The target is an acyl-CoA thioesterase from Citricoccus nitrophenolicus, or possibly one domain of it. The site spans an exposed strand near its N-terminus and a neighbouring helix, and the binder is a 91-residue minibinder.

Target sequence: MSAPFEFEMDLRWSDQDAQGHVNNARIVTLAEEARIRFLAFLVSRGEDSGEGGNVVVARQEIDYHAETRYAPSITLLVSVVRIGTKSYTLRQQGIQDGRAVFTVDSIVVRTDGSGSSRALTEDERAVLEAWTLRE

Starting binder: HRRRLSDEEMRALAREVIREVAAEFGLDYRGVSFYIDQLPADPADPDAPTFRLGVYLQNANVGDYTAAEQRALEDRFVDEAVRRIDERLRQ

Backbone model:
């Protein structure tokens, strides 16, 4: 499958500045919630190898394409855009008015429960490949 | 027979249907995550599905359900949502 994982989330009136624009710190939180929900979904389907989502986020890169508005909701998309040996990159996008207003790429490193990194298994890799964004 | 939508239009249609089905199931639509893939039309079988829908009901919607109960509810939700999406594509 190639479609992103999607859900809607309410924005809070208090998330905005005086011009009605959602602050950048809230955008990071929205992306984190999208990532957490996606990983919980994988666990619920038996598609995470069972260390309970033992991961760490090593790096995030954020593009702000347009100002995020209180409207009063936002659509969140999650997909996979890269798979490495011990890590993968999740893309979390916020959509308003049919276009991306922000993109957060998060490098997620698999850990073994003690906090040490480990390689993705073949099964874990296959699951992530199924969620890889493509045309 | 069935119209073809862009991927963005298909997701928008799915969101509309999911809101309707969630209300009828007594669920909060914001606790429903989904994906929808478009499938190629099959000229040999015009009744073949042209999309695939999956849903995940956030824990807030299912409370104390077992994993099996949640899966069963998700399947019933998907069956109804698929039926409605298909009806709209045929209009």
């Amino acid at each position: 499958m190639s479609a992103p994982f999607e859900f809607e989330m309410d924005l809070r009136w208090s998330d905005q500045d005086a011009q009605g624009h959602v602050n950048n710190a809230r955008i990071v939180t929205l992306a984190e919630e999208a990532r957490i929900r996606f990983l919980a979904f994988l666990v619920s389907r038996g598609e995470d190898s069972g260390e309970g989502g033992n991961v760490v986020v090593a790096r995030q890169e954020i593009d702000y394409h347009a100002e995020t508005r209180y409207a009063p909701s936002i659509t969140l998309l999650v997909s996979v855009v890269r798979i490495g040996t011990k890590s993968y990159t999740l893309r979390q996008q916020g959509i308003q008015d049919g276009r991306a207003v922000f993109t957060v790429d998060s490098i997620v490193v698999r850990t073994d429960g003690s906090g040490s990194s480990r390689a993705l298994t073949e099964d874990e890799r296959a699951v992530l490949e199924a969620w890889t964004l493509r045309e | 027979h069935r119209r073809r939508l862009s991927d963005e239009e298909m997701r928008a249609l799915a969101r509309e249907v999911i809101r309707e089905v969630a209300a009828e199931f007594g669920l909060d639509y914001r606790g429903v995550s989904f994906y929808i893939d478009q499938l190629p039309a099959d000229p040999a079988d015009p009744d073949a599905p042209t999309f695939r829908l999956g849903v995940y009901l956030q824990n807030a919607n299912v409370g104390d359900y077992t994993a099996a109960e949640q899966r069963a509810l998700e399947d019933r939700f998907v069956d109804e949502a698929v039926r409605r999406i298909d009806e709209r594509l045929r209009q």

All structures and effects described here come from computation, and none is measured in an experiment. Each trial makes one substitution in the incumbent, the best design so far, and is judged against it.

Trial 1. What does Arg19Asn do in the binder's first helix?

Result: It is expected to reduce affinity sharply. Arg19 forms a salt bridge with target Glu8, whereas the variant has no reliable pose. Short, neutral asparagine cannot supply that charge pairing, which may contribute to the loss.

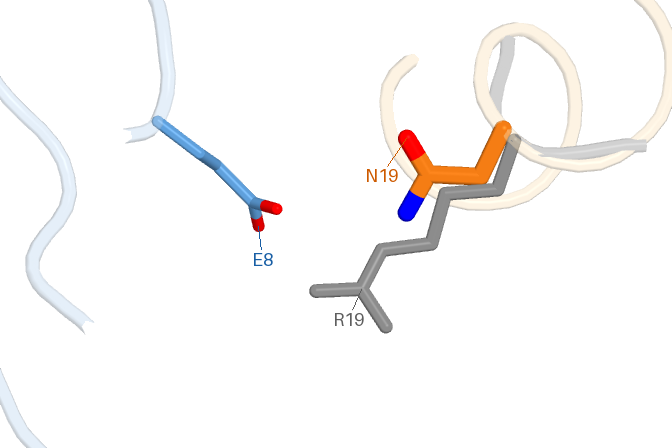
Arg19Asn overlaid on the earlier pose near target Glu8, with the old side chain gray, the new one orange and target residues blue. The close-ups each come from a single predicted structure, whose polar contacts are dashed; the text counts only contacts that most of the models share.

Trial 2. How does Arg15Tyr, a turn earlier in the helix, fare?

Result: The variant is far less likely to bind, by the model. Arg15 lies against target Glu6 and forms a salt bridge with it. With tyrosine the binder cannot be placed with confidence, suggesting that an aromatic ring is no replacement for the positive charge.

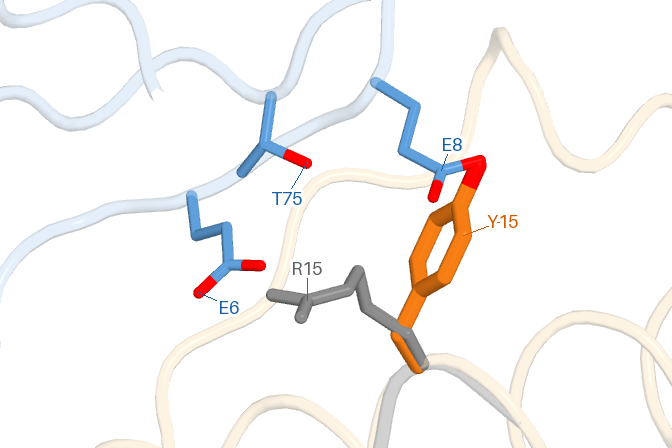
Arg15Tyr overlaid on the earlier pose, with target Glu6, Glu8 and Thr75.

Trial 3. What follows from Gln58Glu, in a binder loop?

Result: This substitution is predicted to boost binding, and the variant becomes the incumbent. Gln58 rests against target Arg37. Glutamate, similar in shape but negative, keeps that contact and adds a salt bridge, the likely source of the gain. Binder Val55 also acquires a backbone hydrogen bond to target Arg45.

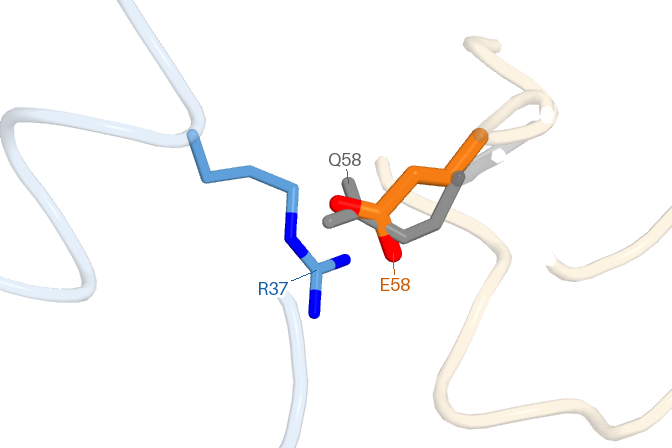
Gln58Glu with target Arg37.

Trial 4. What is the effect of Tyr35Trp, in the binder's first strand?

Result: It is expected to enhance affinity greatly, and joins Glu58 in the new incumbent. Tyr35 packs against target Trp131, while tryptophan reaches Phe5 and Phe41 as well. The larger ring system probably covers this aromatic patch more fully, burying more nonpolar surface.

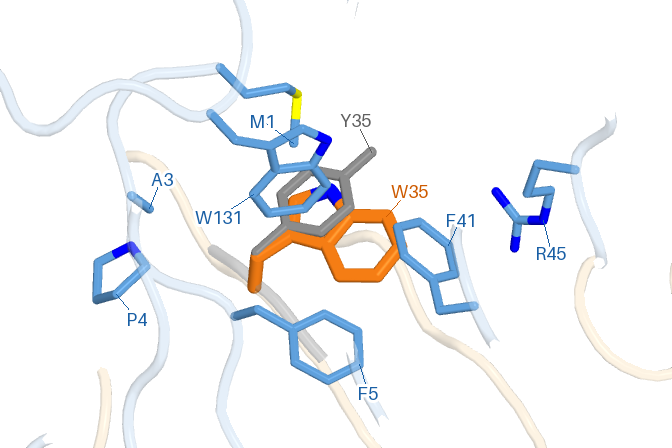
Tyr35Trp with target residues including Phe5, Phe41 and Trp131.

Trial 5. How does the first helix respond to Arg15Glu?

Result: The substitution is predicted to diminish binding severely. In this incumbent, Arg15 forms salt bridges with target Glu6 and Glu8 and packs against the latter. Glutamate leaves no dependable pose, plausibly because attraction to these acids turns into repulsion.

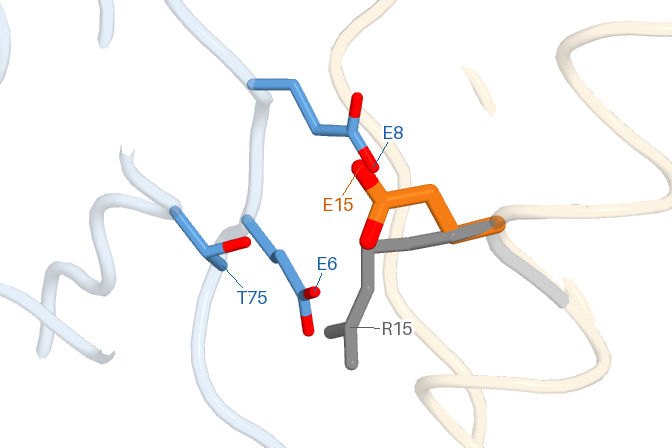
Arg15Glu overlaid on the earlier pose, with target Glu6, Glu8 and Thr75.

Trial 6. What happens with Arg19Gln?

Result: Predicted affinity is about unchanged, and the incumbent stays. Gln19 gives up the salt bridge to target Glu8 and makes no lasting contact, while binder Arg30 takes over from Arg15 in packing against Glu8. The bridge thus appears dispensable here. The contacts do not explain why asparagine fares so much worse, though that trial uses the starting design, which lacks Glu58 and Trp35.

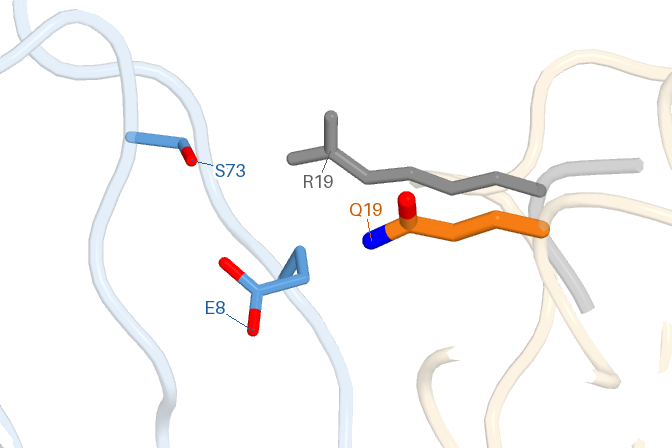
Arg19Gln with target Glu8 and Ser73.

Trial 7. What does Arg11Tyr do, earlier in the same helix?

Result: By the model, this variant is much less likely to bind. Arg11 packs against target Glu6 and pairs with its charge, and tyrosine yields no trustworthy pose. Glu6 seems to need a positive partner here even with Arg15 present.

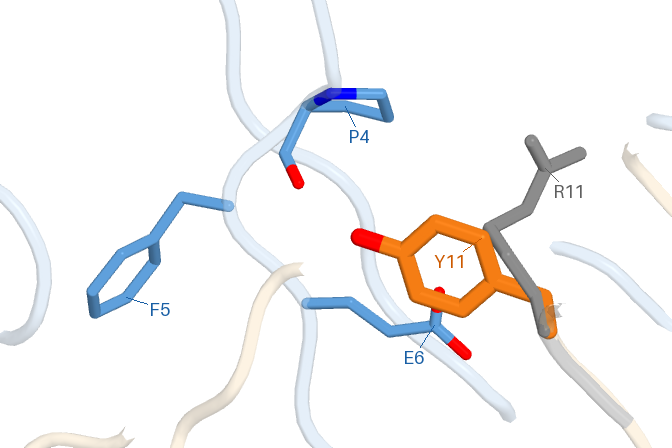
Arg11Tyr overlaid on the earlier pose, with target Pro4, Phe5 and Glu6.

Trial 8. How does Ser33Lys fare in the first strand?

Result: It is expected to reduce affinity greatly. Ser33 sits against target Phe5 and hydrogen-bonds to Arg37, but the lysine variant finds no reliable placement. A long side chain may not fit here, and its positive charge would lie near that of Arg37.

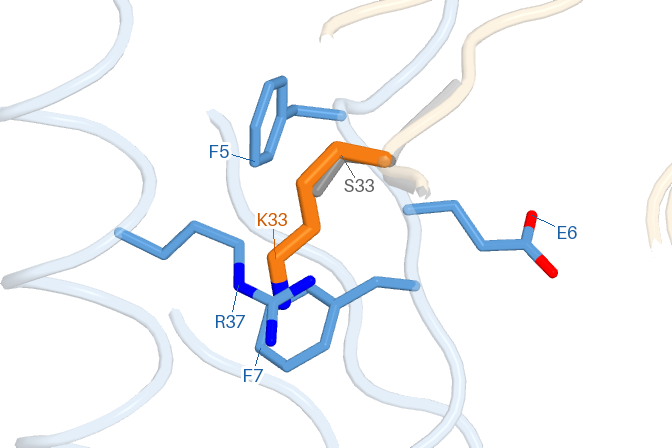
Ser33Lys overlaid on the earlier pose, with target Phe5, Glu6, Phe7 and Arg37.

Trial 9. What comes of Glu8Asp, in the binder's first helix?

Result: Predicted binding is essentially the same, so the incumbent is kept. The binder's Glu8 only grazes target Gly98, and the shorter aspartate has no consistent contact. There is probably little to lose at this fringe of the interface.

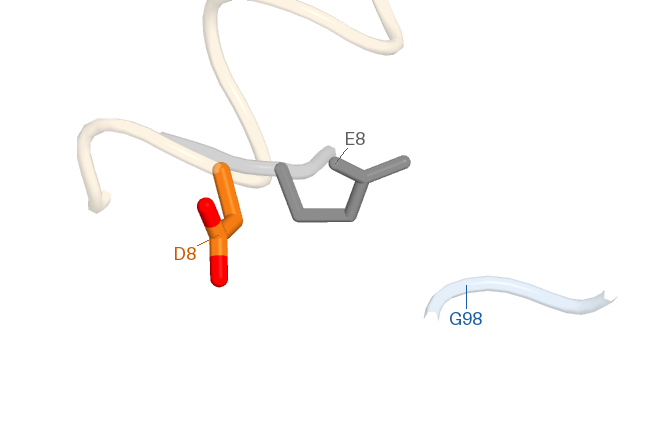
Binder Glu8Asp with target Gly98.

Trial 10. What does Arg15Tyr do with Glu58 and Trp35 in place?

Result: It is again predicted to diminish binding drastically. The salt bridges from Arg15 to target Glu6 and Glu8 are no longer possible, and the pose is uncertain. The gains elsewhere apparently cannot cover for this arginine.

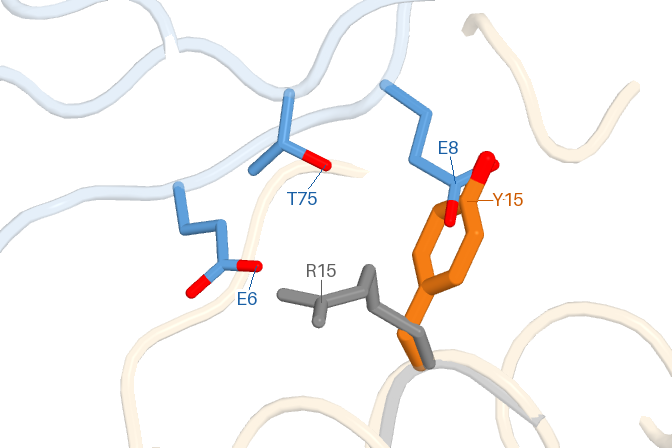
Arg15Tyr overlaid on the earlier pose, with target Glu6, Glu8 and Thr75.

Trial 11. What is the effect of Tyr56Gln, in the binder's second strand?

Result: The variant is less likely to bind, by the model. Tyr56 packs against target Phe5, Arg37 and Phe41, of which glutamine retains only Phe41. Binder Val55 and Arg71 also lose contact with target Arg45. New packing of binder Arg11, Arg30 and Asp37 against target Pro4, Glu8 and Met1, respectively, does not compensate. A broad ring probably suits this surface better than a polar amide.

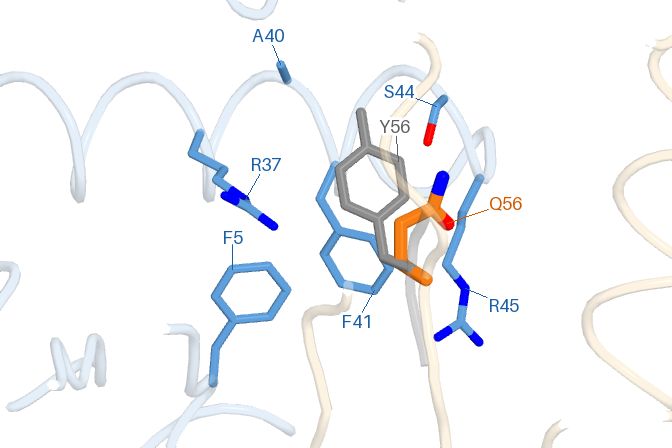
Tyr56Gln with target residues including Phe5, Arg37 and Phe41.

Trial 12. What happens with Ser33Trp?

Result: This substitution is expected to reduce affinity steeply. Serine's contacts with target Phe5 and Arg37 give way to a complex with no well-defined pose. Neutral tryptophan and charged lysine are both much larger than serine, so crowding is a reasonable shared explanation.

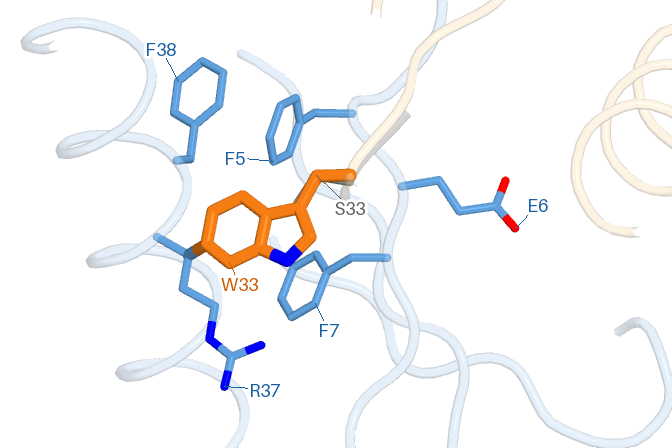
Ser33Trp overlaid on the earlier pose, with target residues including Phe5, Phe7 and Arg37.

Trial 13. How does Arg19Glu compare?

Result: It is predicted to diminish binding greatly. Like glutamine, glutamate loses the salt bridge to target Glu8 and holds no stable contact. Binder Arg15 stops packing against Glu8, and Arg71 leaves target Arg45. Since similarly shaped glutamine is tolerated in this incumbent, repulsion from Glu8 is the likely cause.

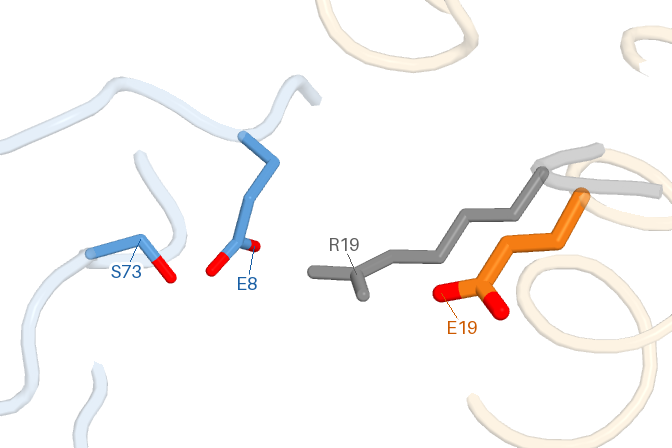
Arg19Glu with target Glu8 and Ser73.

Trial 14. What does Val32Ile do in the first strand?

Result: Expected affinity hardly moves, and the incumbent stands. Valine and isoleucine alike only brush target Glu6, Phe7 and Arg37, so the added methylene seems to find nothing to fill. Binder Arg15 loses its packing against target Glu8 at no evident cost.

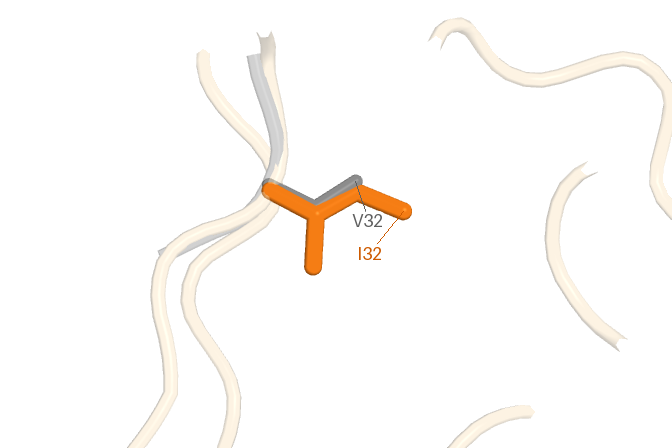
Val32Ile, with no target residue close enough to be drawn.

Trial 15. What follows from Ile36Asn, further along that strand?

Result: The model makes this variant far less likely to bind. Ile36 has only a glancing contact with target Ala3, yet asparagine leaves the pose unresolved. The contacts do not account for this, though isoleucine may support the binder's own fold.

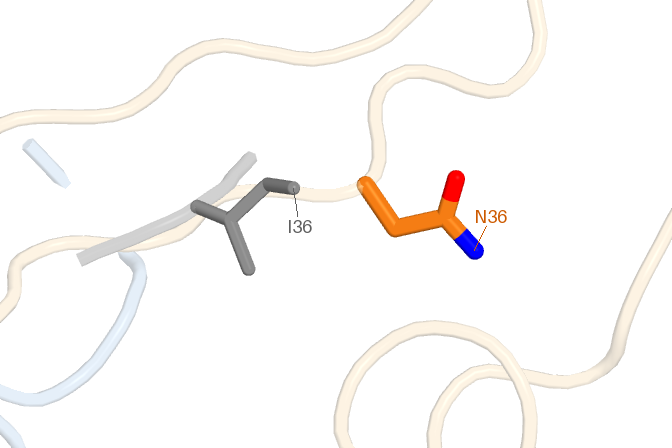
Ile36Asn overlaid on the earlier pose, with no target residue close enough to be drawn.

Trial 16. How does Arg30Leu fare, in the loop before the first strand?

Result: It is expected to reduce affinity markedly. Arg30 packs against target Asp10, forms a salt bridge with it, and hydrogen-bonds through its backbone to target Arg37. With leucine the binder adopts a different pose, and the side chain scarcely reaches Asp10. A branched, nonpolar group may be a poor fit for this polar spot.

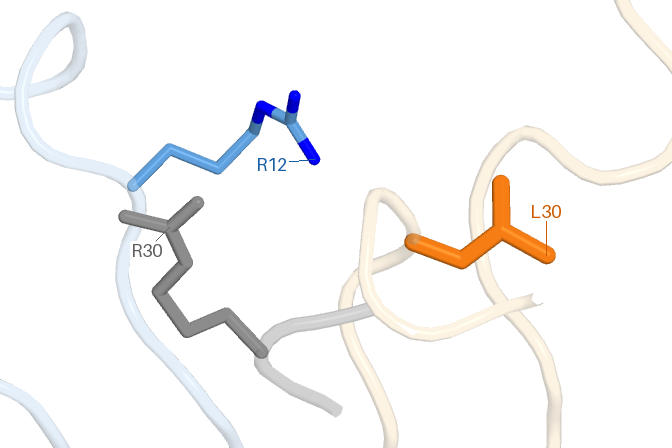
Arg30Leu, with the old binder overlaid on the new pose and target Arg12 drawn.

Trial 17. What about Arg30Gly at the same position?

Result: Binding is predicted to stay about level, and the incumbent remains. Glycine loses the contacts with target Asp10, and binder Arg15 stops packing against target Glu8, but the backbone hydrogen bond to Arg37 survives. This suggests that the backbone's placement matters more than the salt bridge, and that leucine disturbs it.

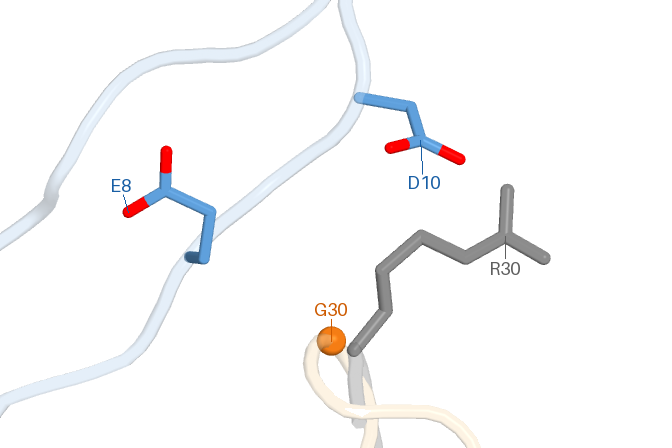
Arg30Gly with target Glu8 and Asp10.

The best design overall is that of trial 4, carrying Gln58Glu and Tyr35Trp. It has a confidently modelled interface and is predicted to bind far better than the starting design.

Final binder: HRRRLSDEEMRALAREVIREVAAEFGLDYRGVSFWIDQLPADPADPDAPTFRLGVYLENANVGDYTAAEQRALEDRFVDEAVRRIDERLRQ

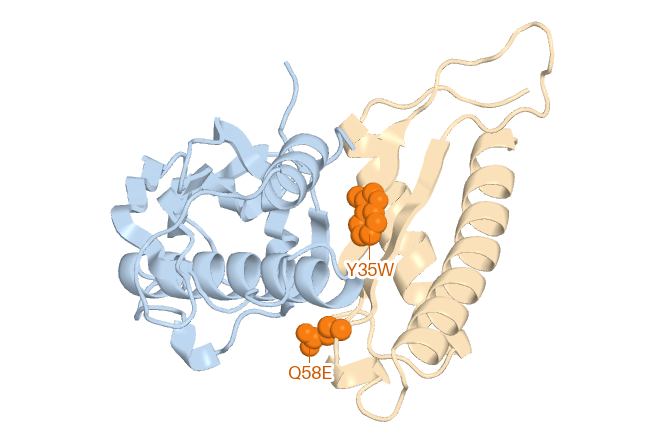
The whole final complex, with the target pale blue, the binder pale orange and the side chains that differ from the start as orange spheres.

For this target, the predictions favor large aromatic side chains on the binder's strands: tryptophan at 35 against target Phe5, Phe41 and Trp131, and tyrosine at 56 against Phe5, Arg37 and Phe41. They also favor complementary charges, with arginines at binder positions 11 and 15 facing the acidic stretch of target Glu6 and Glu8, and glutamate at 58 facing target Arg37. Small serine suits binder position 33, and hydrophobic isoleucine is preferred at 36. Backbone hydrogen bonds from binder Phe34 to target Glu6 and from binder position 30 to target Arg37 accompany these side-chain contacts in the best design.

There is some latitude in the predictions for glutamine at binder position 19, glycine at 30 and conservative substitutions at 8 and 32. They argue against acids at 15 or 19, tyrosine at 11 or 15, bulk at 33, leucine at 30, asparagine at 36 and glutamine at 56, and also against asparagine at 19, at least in the starting design.